# A minibinder against an actinomycete SGNH/GDSL hydrolase

A tryptophan marks this site on the target, an SGNH/GDSL hydrolase family protein from Actinomycetes. It sits on a helix rich in leucine and valine, next to loops that carry arginines. The binder is a helical miniprotein of 63 residues. All structures and binding outcomes here come from computer prediction, and none has been measured in an experiment.

Target sequence: MRYVALGDSFTEGVGDPAPGGGLRGWADLVAAGLAAGRDEPVHYANLAIRGRLIDQIVDQQLPAALALEPAPTVMTFNGGGNDMMRAGWDTGHVVDLCLRVVAATADAGVSLIMLSGPDPTARLPRGRVFADRADAMMAALHDLGERHDHVTFVHNYGDAEMRRAAYWSPDRLHLNPLGHSRVAARVLTAMGVPTDLPRDDAPDPSAPGVLGEARYVATYVLPWLARRLTGRSSGDGREPKHPGWVEVPRASSL

Starting binder: MKLTFDELKARLSPRHRDIILRFGEKYGLSRDQVYDILESAVGQDDYEVKDDVLETLEGFANR

Predicted starting complex, target first:
Amino acid sequence: MRYVALGDSFTEGVGDPAPGGGLRGWADLVAAGLAAGRDEPVHYANLAIRGRLIDQIVDQQLPAALALEPAPTVMTFNGGGNDMMRAGWDTGHVVDLCLRVVAATADAGVSLIMLSGPDPTARLPRGRVFADRADAMMAALHDLGERHDHVTFVHNYGDAEMRRAAYWSPDRLHLNPLGHSRVAARVLTAMGVPTDLPRDDAPDPSAPGVLGEARYVATYVLPWLARRLTGRSSGDGREPKHPGWVEVPRASSL
Amino acid sequence: MKLTFDELKARLSPRHRDIILRFGEKYGLSRDQVYDILESAVGQDDYEVKDDVLETLEGFANR
């Protein structure tokens, strides 16, 4: 099995630091879950880069994924979350880009898992704008999953449990380790792969006070603001964590 | 040459500078922090980018 993941910060694993440095994330956990029950090696690539817009994912990561040697057998695709928070949103354009992924994977004989991100709107400043765009995209993705036999849709946006603060990192935009584990469990279940990954039951953190909100703004909002006003992206100059195939370590006996 | 605080405010639309000032007041930003935001906004030539970013900042200011 050769698994390639496409996307942005959600798929890169932002919010889920790895024990040895770098990022883990739900896609690493999916790759590990696929390897756990197999006699054959699982190969994994992850082309995701934080800050990418869906045009960049489809125009750059999709052809790179399909050009891997040997060819992928399974792909996960996620995109559009960064786009939903920007001017110039066009649901029809985003759906057309998703259709290009569906067509390209069908032509290549690749099984496609399309994911929505979880619903962040409880803590976003323009939540209604995001929700309206997300609702339109979710309807289209559901339809694509119904109409195409090689496509499975994992509807994380509709998962009410992941709206709870317990699954989100302090930046309120990215999942924490429990949130990434829940996404990985949902993906593995959708693939028919048994998994013991944790996916529920943590208490919500205490609401921040005035000083906690000021610290949040200084730590997360101001750096974001500076990047946006100067034309920078958090993904500028970054390379994918796995631009080519790596063999997945079997699960530790620990 | 570094612009003054009042010169930066004068170079922004009334709406955009009001958003920045209300955000700074709400979250207790220092004058230097507010200055840096004003300067970055004045330096952004693309109005659509500037307006989009500052509408998001307004969302924070209105919470």

The tryptophan is target W224. Along its helix, target V217, V221, L222, L225 and L229 form a hydrophobic stripe, which the binder covers mainly with helices 2, 3 and 4. Helix 4 also faces target R126 and R228. Each variant is compared with the baseline, the best design up to that point, and mutations are always in the binder.

## The polar contacts of helix 4

The D52→E variant is thought to leave the binder about as able to bind the target. Binder D52 lies against target R86 and A87, hydrogen bonds to the A87 backbone and forms salt bridges with R126 and R228. The longer glutamate keeps the backbone bond and the R228 bridge, but both it and binder T56 lose their polar links to R126. The site seems to accept either acid, and the baseline keeps aspartate.

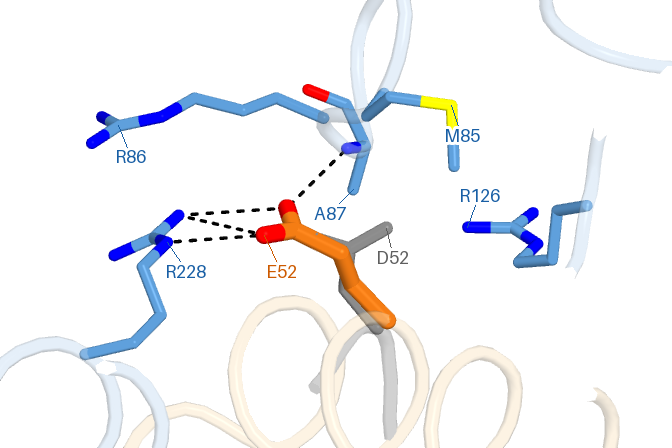
D52→E near target R86, A87, R126 and R228, with the old side chain gray, the new one orange and target residues blue. Throughout, dashed lines are the polar contacts of just the one model drawn; the text follows the consensus of the predictions, so the two can differ.

Within the binder, A41→Y/D52→Y sharply decreases predicted affinity. Position 41 in helix 3 only grazes target L229 with either side chain. Y52 gives up the salt bridges, instead resting against target M85 and W224 and bonding to the M85 backbone. Binder V53 loses W224 and R228, and T56 loses its bond to R126. A bulky neutral ring plausibly suits this charged spot poorly, though Y41 may contribute.

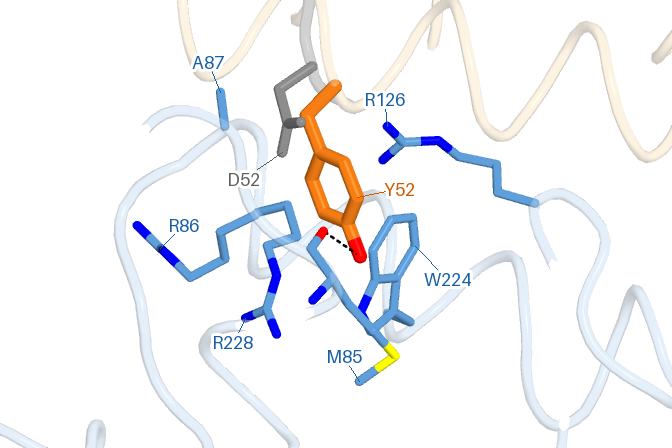
D52→Y among target M85, R126, W224 and R228.

For D52→Q/T56→E, the computed binding verdict is unfavorable. Q52 retains only contact with target A87, without the hydrogen bond or salt bridges. E56 stays against target W224 and pairs with R228, but lacks threonine's hydrogen bond to R126. Moving the negative charge a turn along the helix apparently does not replace the original network.

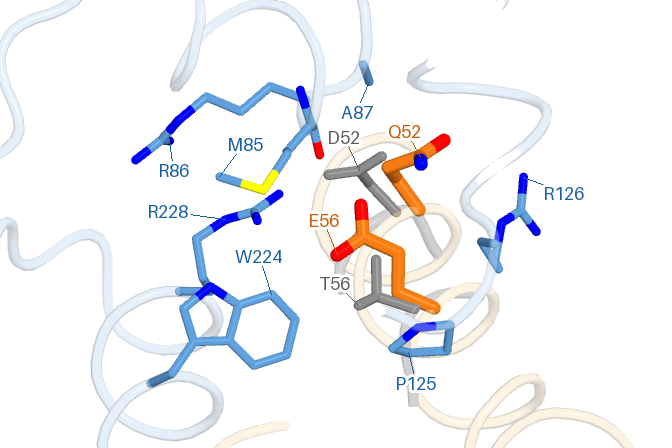
D52→Q/T56→E with target A87, R126, W224 and R228.

## Helices 2 and 3 on the hydrophobic stripe

Here I37→L lowers modelled binding steeply. Binder I37, in helix 3, rests against target L225, and with leucine the binder can no longer be placed reliably. The residues differ only in branching, so shape may matter, but there are no new contacts to confirm it.

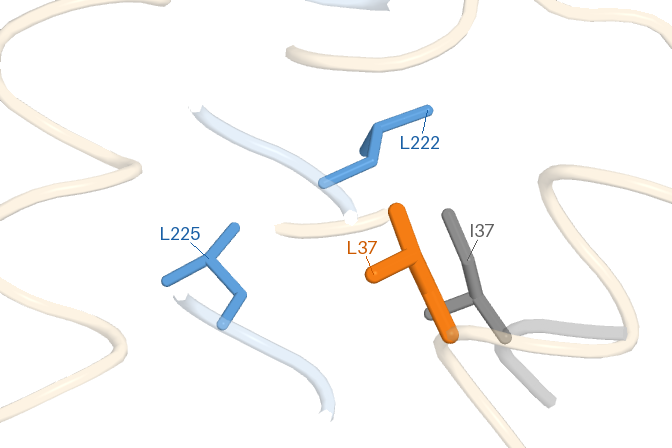
I37→L beside target L222 and L225.

Once S40→A/A41→G is in the sequence, affinity is expected to be much lower. Binder S40 contacts target L229 and A41 brushes it, while the variant has no dependable bound position. Both mutations remove atoms, and glycine tends to destabilize helices, but their effects cannot be separated.

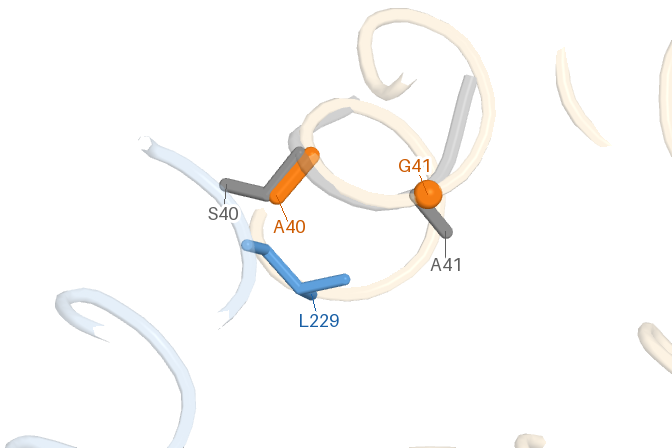
S40→A/A41→G next to target L229.

The F23→L variant is predicted to leave the binder far less able to bind. From helix 2, the F23 ring covers target V217 and L222, whereas leucine only just reaches L222. Binder Y27 gains contact with target A214, and the salt bridge from binder E55 to R126 disappears. Being hydrophobic seems insufficient here without the ring's breadth.

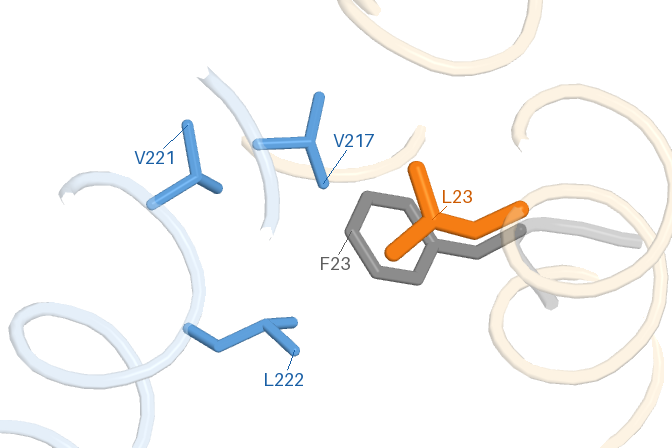
F23→L facing target V217, V221 and L222.

The Y27→V/L57→M change greatly decreases the binder's computed affinity. Y27 in helix 2 lies against target V217, and L57 in helix 4 against target L225. The variant's placement is uncertain. Valine may be too short, or flexible methionine may fit less snugly than leucine.

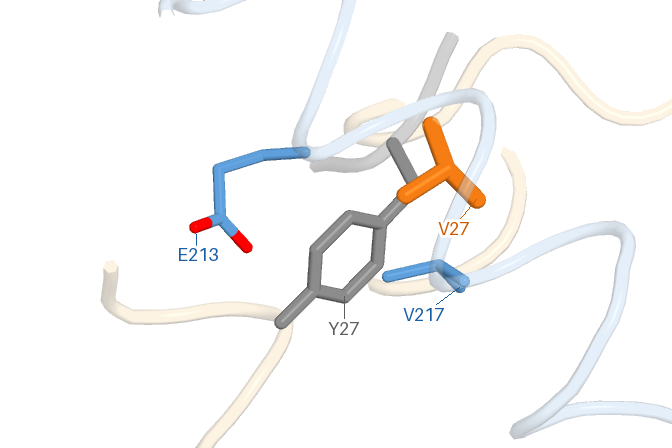
Y27→V near target E213 and V217.

## Helix 4 and the neighboring loops

Looking at R63→M, the predicted verdict is favorable. Binder R63, the last residue of the chain, hydrogen bonds to the backbone of target L124. Methionine trades that bond for nonpolar contact with L124 and P125. A hydrophobic side chain probably suits this leucine and proline pair, and it also removes a positive charge near the arginines of that loop. R63→M joins the baseline.

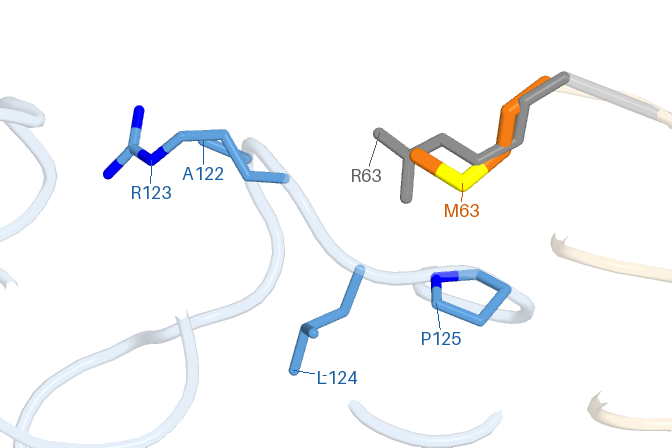
R63→M at target R123, L124 and P125.

Here E48→L/K50→N lowers predicted binding considerably. In helix 4, E48 touches target A87 and K50 skims target L229, and the variant gives no trustworthy complex. These modest contacts do not explain so large a drop.

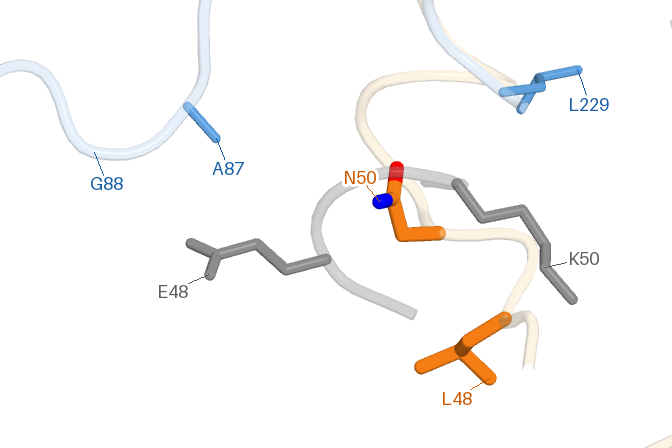
E48→L/K50→N near target A87 and L229, with the variant laid onto the earlier design's pose.

With L29→V/F60→E in place, modelled affinity is far lower. Binder L29 reaches target L222 from a loop, and F60 in helix 4 sits among target P125, Y216 and V221. No reliable binding arrangement emerges for the variant. A charge in that largely nonpolar pocket is likely costly, although the shorter valine could also be responsible.

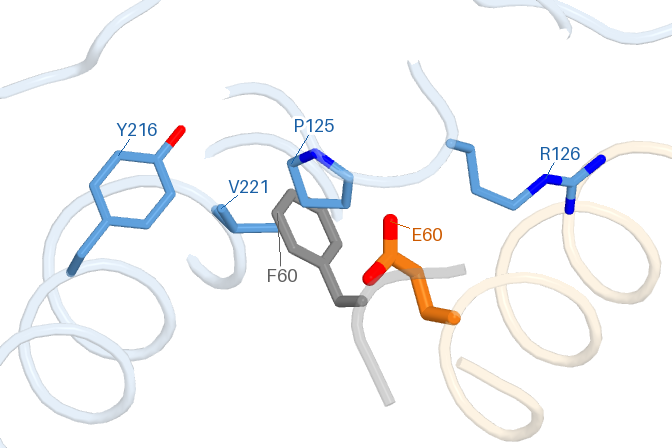
F60→E among target P125, R126, Y216 and V221.

The K50→I/D52→F variant is thought to be much less able to bind the target. It replaces the lysine at the edge of target L229 and the aspartate paired with R126 and R228, and its position on the target is unresolved. Phenylalanine can form neither salt bridges nor side-chain hydrogen bonds, a plausible cause, but I50 is not tested alone.

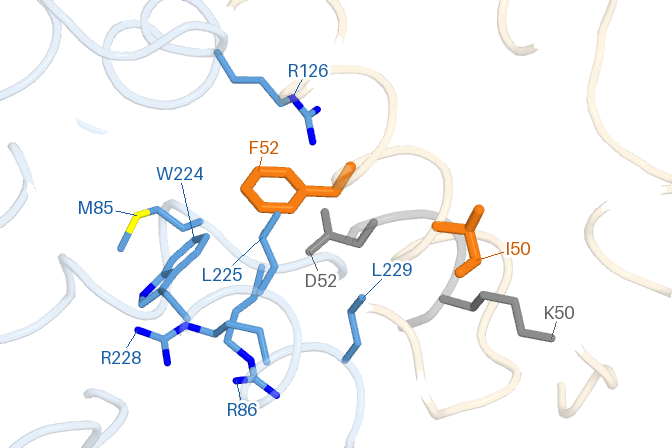
K50→I/D52→F with target R126, W224, R228 and L229.

## Positions 40 and 60

Within the binder, S40→L/F60→Y increases predicted affinity. Where serine meets only target L229, leucine also reaches A226, covering more nonpolar surface. Y60 keeps the ring contacts with target P125, Y216 and V221 and adds a hydrogen bond to Y216. Each mutation extends an existing contact, and either or both could account for the gain. Both are carried forward alongside M63.

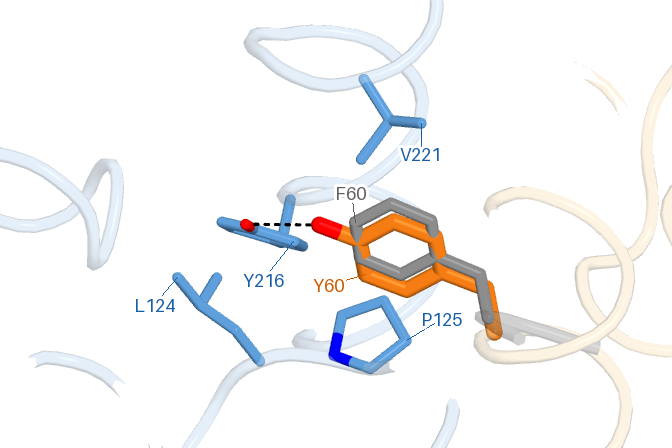
F60→Y with target L124, P125, Y216 and V221.

For L40→F, the modelled verdict is strongly unfavorable. Phenylalanine stays on target L229 but loses A226. Other contacts go with it: binder Y27 with target E213, binder I37 with target L222, and the hydrogen bond from binder Q44 to the L229 backbone. Such scattered losses suggest that the ring is too bulky and shifts the binder.

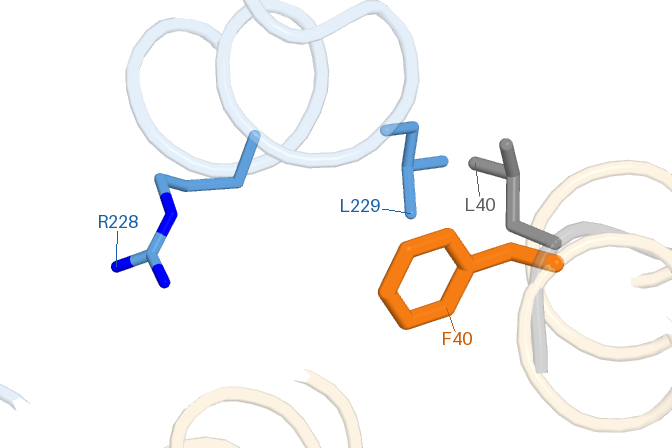
L40→F by target R228 and L229, with the old binder laid onto the new pose.

## The arginine edge and the adjoining pocket

Here E55→Y lowers computed binding. Binder E55 forms a salt bridge with target R126, while tyrosine makes only glancing contact with target M85, R86, A87, V129 and R133. Binder D52 and T56 also lose their salt bridge and hydrogen bond to R126, and E48 leaves A87. A new contact between binder F23 and target V221 does not make up the difference. E55 may help hold R126 where its neighbors can reach it.

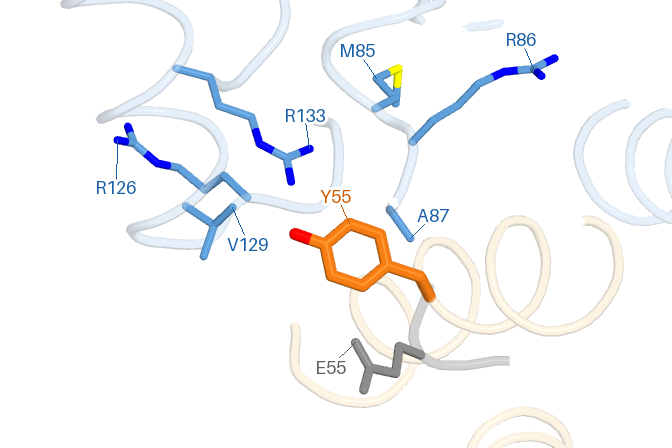
E55→Y with target R86, R126, V129 and R133.

Once D52→S/Y60→K is in the sequence, affinity is expected to fall a long way. The variant cannot be positioned with any certainty. Serine lacks the charge that pairs with target R126 and R228, and lysine puts a positive charge where the ring meets target P125, Y216 and V221. Either could explain the loss.

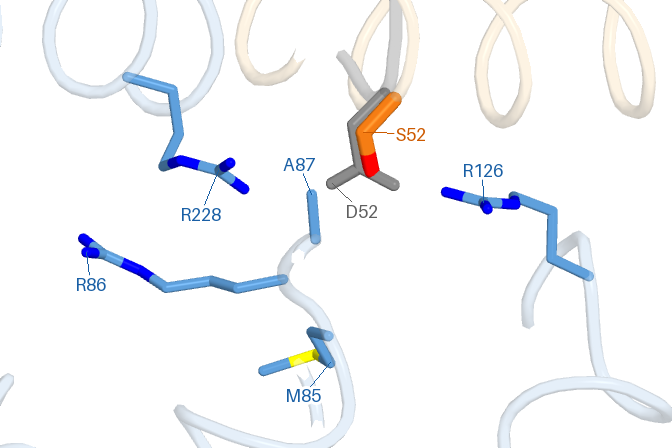
D52→S near target A87, R126 and R228, with the variant laid onto the earlier design's pose.

The D52→E variant, now made on the updated baseline, is predicted to bind about equally well. Glutamate again keeps its contact with target R86, its bond to the A87 backbone and its bridge to R228. It lets go of R126, and binder E48 loses contact with A87. The bridge from position 52 to R126 thus appears dispensable when the rest of this network holds. The baseline retains D52.

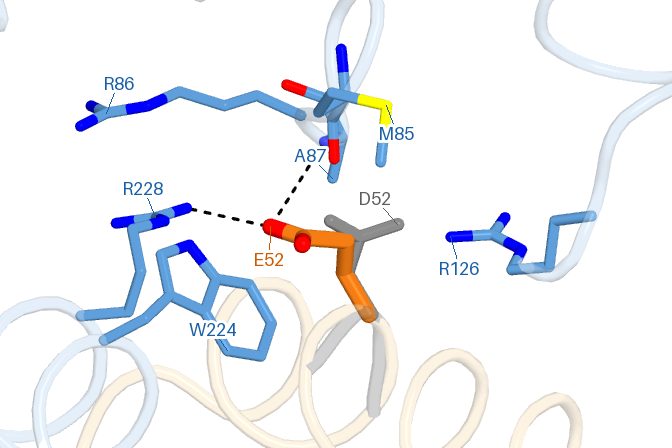
D52→E beside target R86, A87, R126 and R228.

## The whole interface

The best design overall carries S40→L/F60→Y/R63→M. It is predicted to bind far better than the starting binder, with a confidently modelled interface.

Final binder: MKLTFDELKARLSPRHRDIILRFGEKYGLSRDQVYDILELAVGQDDYEVKDDVLETLEGYANM

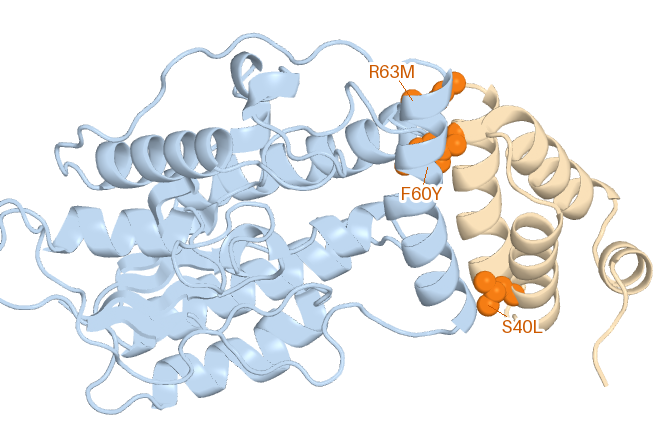
The final complex, with the target pale blue, the binder pale orange and the side chains that differ from the start as orange spheres.

The predictions favor closely fitted hydrophobic cover for the target stripe from V217 to L229. Binder F23, Y27, L29, I37, L40, V53 and L57 supply it, and Q44 bonds to the target backbone at its end. Shape matters: phenylalanine is preferred to leucine at 23, isoleucine to leucine at 37, and leucine to phenylalanine at 40.

At the target's L124–P125 loop, they favor nonpolar methionine over arginine at binder position 63. Next to it, an aromatic ring at 60 fills the pocket formed by target P125, Y216 and V221, with tyrosine able to bond to Y216. Around target R126 and R228, they favor aspartate or glutamate at 52 and glutamate at 55, with T56 lying against W224.

The changes to avoid are smaller side chains at 23, bulky rings at 40 or 55, a neutral residue at 52 and a charge at 60. The last two cautions are less certain, because they rest on variants with paired mutations.